The site on this target, a CHC2-type zinc finger domain-containing protein, posed a problem of mixed chemistry. Its helices and neighboring loops set aromatic and aliphatic side chains among charged ones, so a binder had to cover greasy surface without stranding polar groups. The binder was a nanobody of 125 residues. All structures and outcomes here were computed, and none was tested experimentally.

Target sequence: MRAYQFMEHNILVTISEYLNLTKRKKNYFGLCPFHYDKTPSFAVYPDRNMFHCFGCGAEGDSNDFIEKLCLLAWVRLRHTA

Starting nanobody: EVQLVESGGGLVQPGGSLRLSCAASGFTSRIHLMAWFRQAPGKEREGVSGILAALGTTYYADSVKGRFTISSDNAKNTVYLQMNSLRPEDTAVYYCARIDIMGNDGNLGGSRNYWGKGTLVTVSS

Structure prediction before any mutation:
Amino acid sequence: MRAYQFMEHNILVTISEYLNLTKRKKNYFGLCPFHYDKTPSFAVYPDRNMFHCFGCGAEGDSNDFIEKLCLLAWVRLRHTA
Amino acid sequence: EVQLVESGGGLVQPGGSLRLSCAASGFTSRIHLMAWFRQAPGKEREGVSGILAALGTTYYADSVKGRFTISSDNAKNTVYLQMNSLRPEDTAVYYCARIDIMGNDGNLGGSRNYWGKGTLVTVSS
């Protein structure tokens, strides 16, 4: 299996390219991109290299984040008029 | 300048196969989805298949699962759509698309979309 050299990144660096995050203590919070929410329920944990959304339960590492974003783009665009 | 060039379209009998290619050039490095869409006369354009080559993740419309296979050759910046067991209802103009994932302030990440000019596939006796 061929390894993809840019797949393993620091989660804070990766997610910060796509979301505005606010630091609270050692962790970061923002609006979840995977469901509609007015509350910053999306948490990024740099020391565990993972994210978790308290609103919709989405969680994972930086690769999971990117896959979920691409899935949403696919779902939104697959039936265009 | 960015460019998506499709090839491989043509006339084929029902039950036949075709392989479409999409060569991409001029794009900057960015997380992106490559995809195939199709539009038949009088119908809305619909997504057929997509690939996130960076992670090897693939997506398929239900109507093509088991018959179509998307793949990529990253060294050539090219994606392929292998279409097997073709049926008349697969007749359409097939478009290659590149979907760049962009940051924004919304709940859903933004995207910028690029489209090829399309290649015609006709499945007929």

Numbering runs sequentially along each chain and follows no antibody scheme. All mutations were in the binder's three variable loops, CDR1 to CDR3.

## Candidate 1

Mutating I to R at position 31 (CDR1), G to S at 50 and L to E at 55 (both CDR2) was predicted to weaken binding greatly. The pose shifted. R31 left target I66 for E17 and Y18, E55 moved from target N63 and E67 to I66, and S50 only grazed the surface. Binder T57 lost its hydrogen bond to target E67. Repulsion between E55 and that glutamate may have contributed. The starting design remained the current lead.

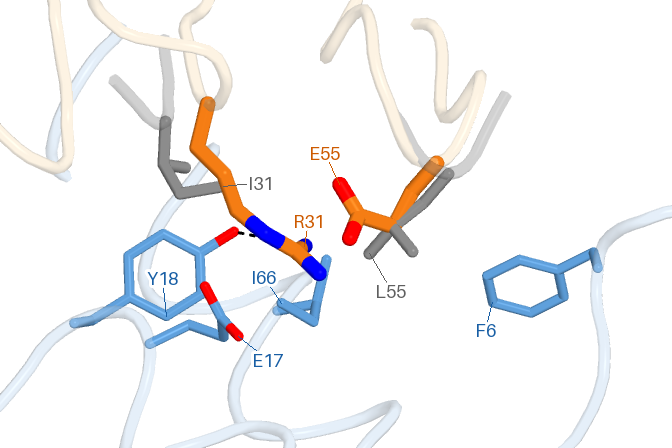
I to R at 31 and L to E at 55 near target E17, Y18 and I66, with the old binder laid onto the new pose (old side chains gray, new orange, target blue). The close-ups each come from a single predicted structure, whose polar contacts are dashed; the text counts only contacts that most of the models share.

## Candidate 2

When L to E at position 33 (CDR1), G to Y at 103 and N to D at 107 (both CDR3) were modeled, the complex was strongly destabilized. Y103 packed against target Y18 and L19, and D107 traded target Y36 and D37 for a salt bridge with R76. However, position 33 slipped from target W74 to C70, and binder I31 lost target I66. Putting a carboxylate where leucine had covered an indole ring plausibly outweighed the gains.

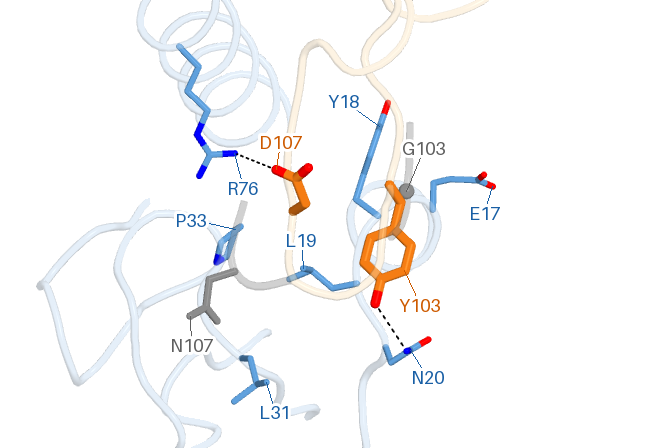
G to Y at 103 and N to D at 107, with target Y18, L19 and R76.

## Candidate 3

A to F at position 53, G to F at 56 (both CDR2) and G to A at 103 (CDR3) were together predicted to be unfavorable. Positions 53 and 56 had no lasting target contact before or after, while 103 went from brushing target Y18 to packing against it. The contacts did not explain the decline.

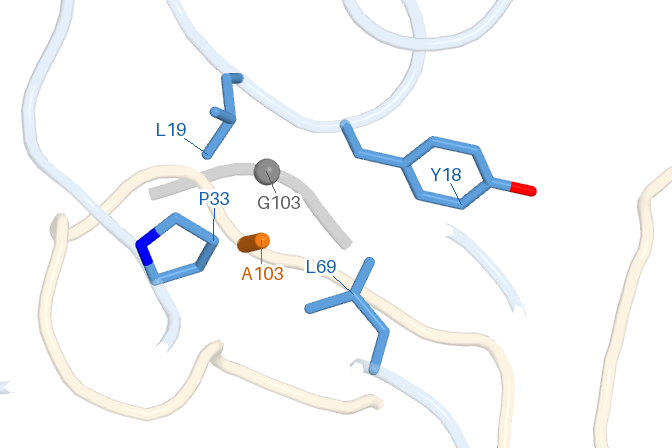
G to A at 103 near target Y18 and L19, with the old binder laid onto the new pose.

## Candidate 4

With L to I at position 55, Y to F at 59 (both CDR2) and N to Y at 107 (CDR3), the binder was expected to bind far less strongly. In a shifted pose, I55 abandoned target N63 and E67 for Y18. F59 kept target W74 but exchanged L71 for C70 and A73. Y107 stayed on target Y36 without asparagine's hydrogen bond to the D37 backbone. Even conservative CDR2 changes may have disturbed how that loop sat on the helix.

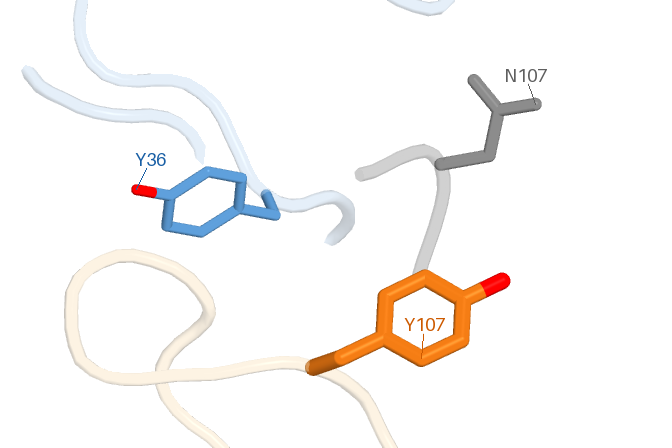
N to Y at 107 beside target Y36, with the old binder laid onto the new pose.

## Candidate 5

Modeling I to W at position 31 (CDR1) and T to Y at 57 (CDR2) destabilized the complex. W31 kept target I66 and added hydrogen bonds to E17 and Y18, while Y57 touched target E67 without threonine's hydrogen bond. The pose moved, separating binder L55 from target E67 and binder Y59 from target W74. The larger rings seemed to gain local contacts at the expense of the overall fit.

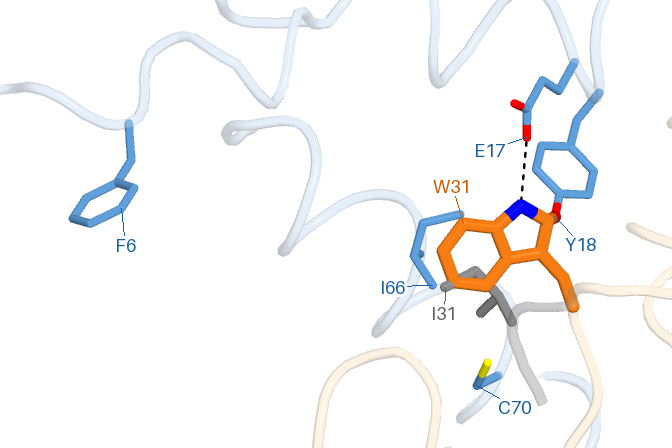
I to W at 31, with target E17, Y18 and I66.

## Candidate 6

For A to Y at position 54, L to N at 55 (both CDR2) and D to T at 105 (CDR3), the prediction was unfavorable. Y54 reached target M7 and N63, hydrogen bonding to the latter, and position 105 still only skimmed target N20. N55 replaced leucine's packing on target N63 and E67 with a hydrogen bond to E67. The new polar contacts may not have repaid that lost packing.

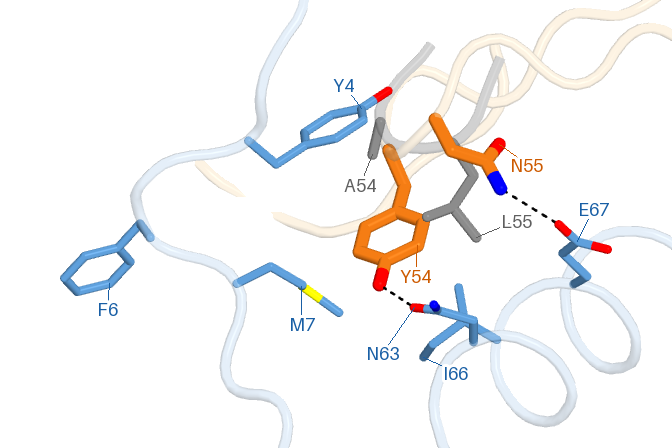
A to Y at 54 and L to N at 55, with target M7, N63 and E67.

## Candidate 7

Changing Y to L at position 59 (CDR2) and I to V at 101 (CDR3) lowered the predicted binding strength. Both kept their target partners: L71 and W74 for position 59, and Y18, L69 and C70 for 101. The contacts thus offered no clear cause, though smaller side chains might have filled the same spaces less completely. The starting design was still the current lead.

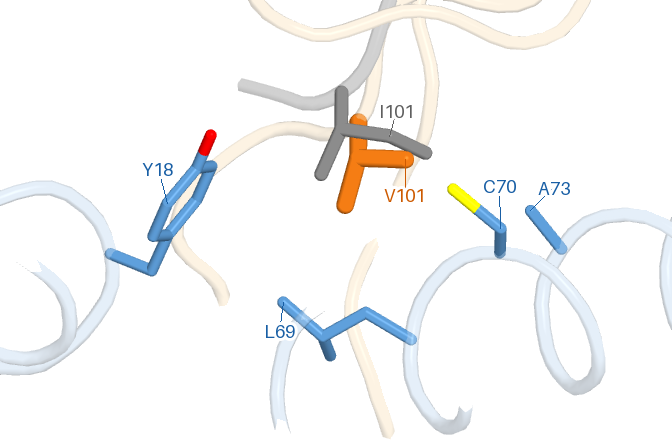
I to V at 101, with target Y18, L69 and C70.

## Candidate 8

When G to I at position 109 and S to L at 111 (both CDR3) were modeled, the complex was stabilized. The original residues had made little or no contact. I109 now packed against target Y18 and P33 and formed a backbone hydrogen bond to R76, while L111 covered target A73 and L77. Binder I31 also gained a backbone hydrogen bond to target Y18. Aliphatic side chains apparently suited this underused hydrophobic surface. Both mutations entered the current lead.

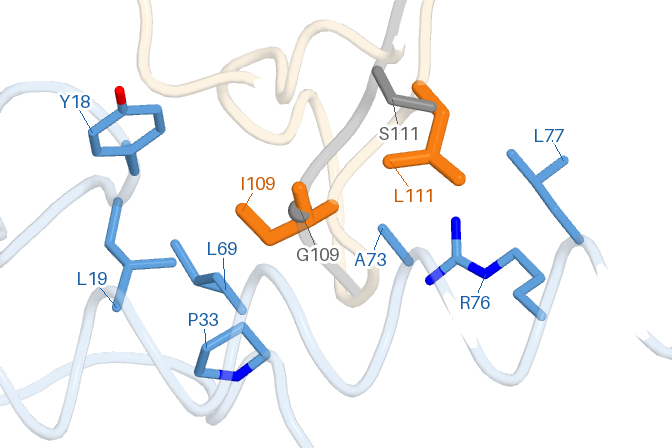
G to I at 109 and S to L at 111, with target Y18, P33, A73, R76 and L77.

## Candidate 9

S to P at position 29 and H to Y at 32 (both CDR1) had essentially no predicted effect. Neither position engaged the target consistently before or after, which probably explained the tolerance. Framework contacts with target A81 merely rearranged, and neither mutation was kept.

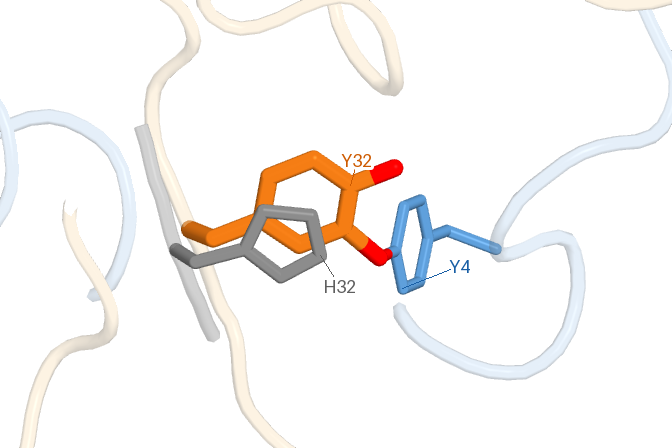
H to Y at 32, shown with target Y4.

## Candidate 10

With G to A at position 50 (CDR2), I to Y at 99 and N to R at 104 (both CDR3), expected binding was much weaker. A50 pressed against target W74, and Y99 stayed on target L77. R104 kept the backbone hydrogen bond with target Y18 but lost L19. Binder I31 lost its hydrogen bond to target Y18, and binder I101 left target L69. Added bulk may have crowded a close fit.

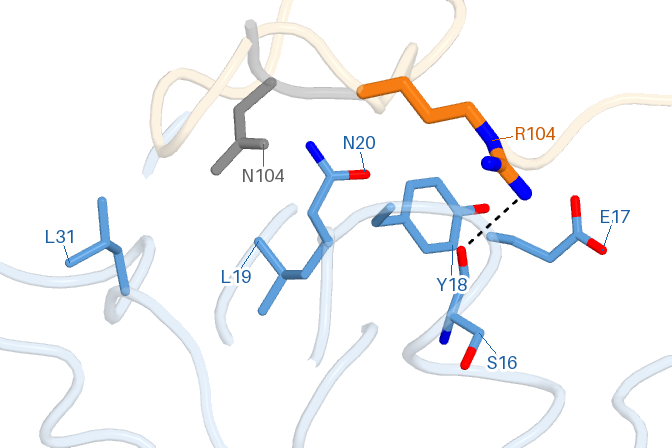
N to R at 104, with target Y18, L19 and L31.

## Candidate 11

Once L to Y at position 33 (CDR1), Y to N at 59 (CDR2) and L to F at 111 (CDR3) were modeled, the complex was greatly destabilized. Y33 added target C70 to W74, N59 retained only target W74, and F111 left target L77 while reaching L72 and R76. The pose shifted, and binder I31, N104 and I109 lost their backbone hydrogen bonds. Rings at 33 and 111 may have been too bulky, and asparagine too small to replace tyrosine.

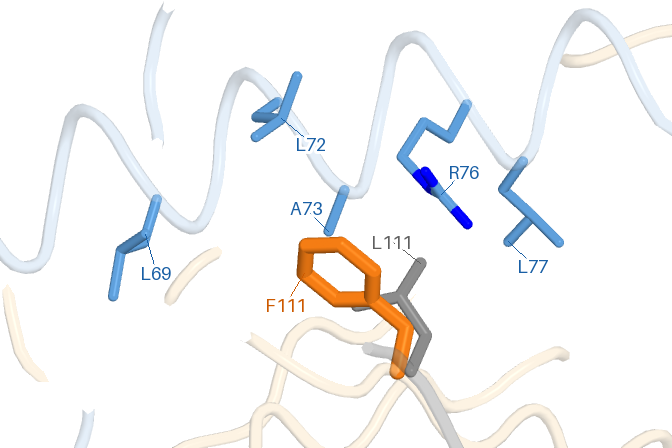
L to F at 111, with target L72, A73, R76 and L77.

## Candidate 12

S to P at position 29 (CDR1), L to N at 52 (CDR2) and N to G at 107 (CDR3) were jointly predicted to be favorable. N52 kept target C70 and gave up packing on I66 and E67 for a hydrogen bond to E67. G107 released target H35 and Y36, while binder L108 picked up H35. P29 stayed clear of the target and had appeared in a neutral candidate, so the new hydrogen bond or a more flexible CDR3 seemed likelier causes. All three joined the current lead.

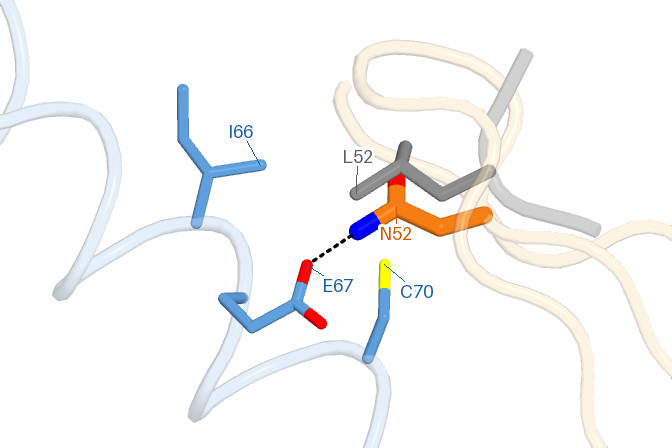
L to N at 52, with target I66, E67 and C70.

## Candidate 13

After R to G at position 30 (CDR1) and M to I at 102 (CDR3), the binder was expected to bind about as strongly. Both original residues had only grazed target Y18, as G30 still did, while I102 made no lasting contact. These side chains apparently contributed little, and the current lead was unchanged.

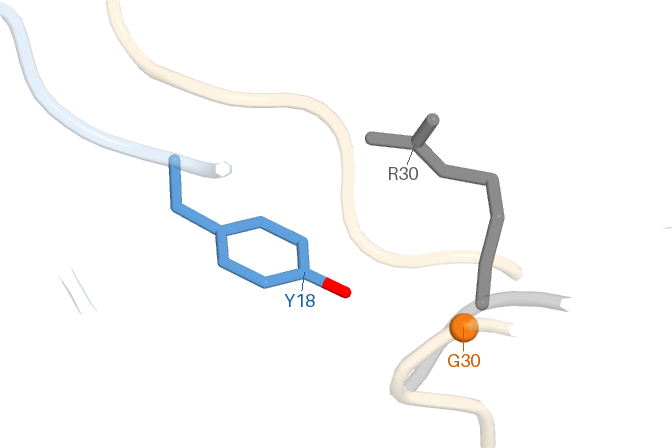
R to G at 30, beside target Y18.

## Candidate 14

When I to W at position 31 (CDR1), G to Y at 56 (CDR2) and I to E at 109 (CDR3) were modeled, the complex was sharply destabilized. W31 kept target Y18 and I66 and reached Y4, while Y56 found no partner. E109 lost isoleucine's packing on target P33 and L69 and its backbone hydrogen bond to R76. A charge probably suited that hydrophobic patch poorly, although tryptophan at 31 had also accompanied an earlier decline.

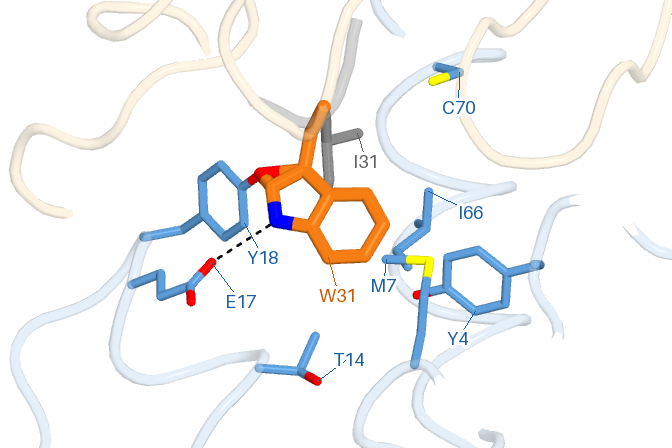
I to W at 31, with target Y4, Y18 and I66.

## Candidate 15

I to F at position 31, L to F at 33 (both CDR1) and L to S at 111 (CDR3) gave a strongly unfavorable prediction. F31 stayed on target Y18 and I66 but lost the backbone hydrogen bond. F33 kept target W74 and swapped A73 for C70. S111 let go of target A73, R76 and L77, a loss of hydrophobic cover that the CDR1 rings apparently could not offset.

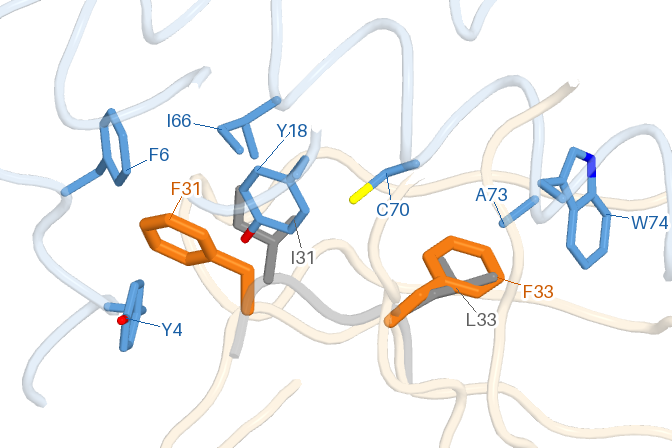
I to F at 31 and L to F at 33, with target Y18, I66, C70, A73 and W74.

## Candidate 16

Mutating N to V at position 52, T to N at 57 (both CDR2) and N to L at 104 (CDR3) strengthened predicted binding. V52 kept target C70 but lost the hydrogen bond to E67, while N57 preserved threonine's bond to that glutamate. L104 gave up hydrogen bonds to the target Y18 and L31 backbones and packed against L19, L31 and P33. Covering that nonpolar loop surface plausibly outweighed the lost bonds. All three mutations were kept.

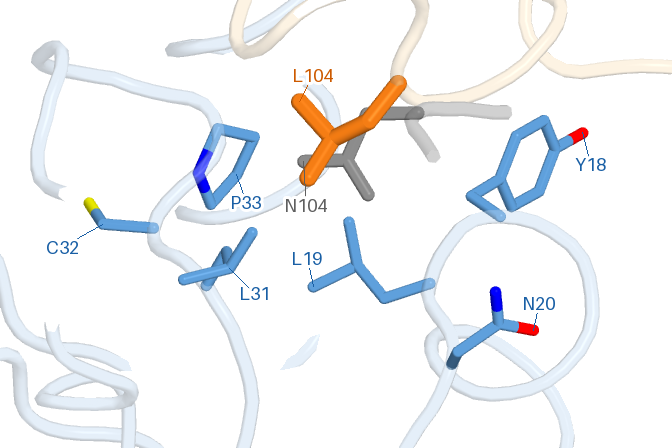
N to L at 104, with target L19, L31 and P33.

## What the target wanted

Candidate 16 was the best overall, predicted to bind far better than the start, with a confidently modeled interface. It carried P29, V52, N57, L104, G107, I109 and L111.

Final nanobody: EVQLVESGGGLVQPGGSLRLSCAASGFTPRIHLMAWFRQAPGKEREGVSGIVAALGNTYYADSVKGRFTISSDNAKNTVYLQMNSLRPEDTAVYYCARIDIMGLDGGLIGLRNYWGKGTLVTVSS

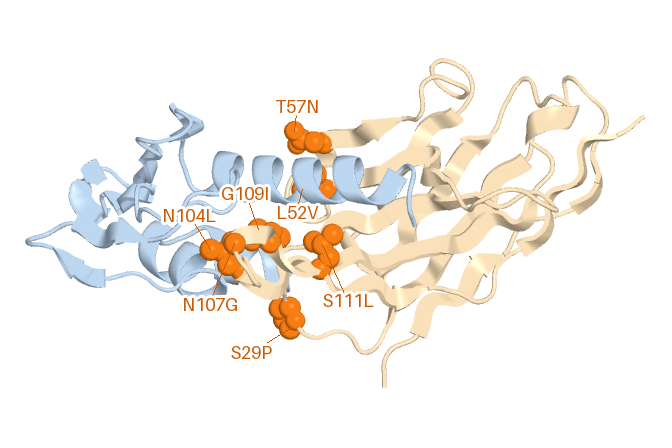
The final complex, with the target pale blue, the binder pale orange and side chains differing from the start as orange spheres.

Because mutations always came in groups, individual preferences remained inferences. The predictions favored aliphatic side chains in CDR3: L104 on target L19, L31 and P33, I109 on P33 and L69, and L111 on A73, R76 and L77, alongside the original I99 and I101. In CDR1 they favored keeping I31 on target Y18, F65 and I66, and L33 on C70, A73 and W74.

In CDR2, they favored L55 against target N63, I66 and E67, Y59 against L71 and W74, and a small hydrogen bond donor at 57 for E67. Position 52 accepted asparagine or valine beside target C70. The unchanged framework added packing on target L77 and A81 and a backbone hydrogen bond to R78.

The predictions argued against charges at binder positions 31, 33, 55, 104 and 109, aromatic rings at 31, 33 and 111, smaller residues at 59 and 111, and replacing the glycines at 50, 56 and 103. Extra hydrogen bonds or salt bridges did not rescue candidates that disturbed the hydrophobic fit.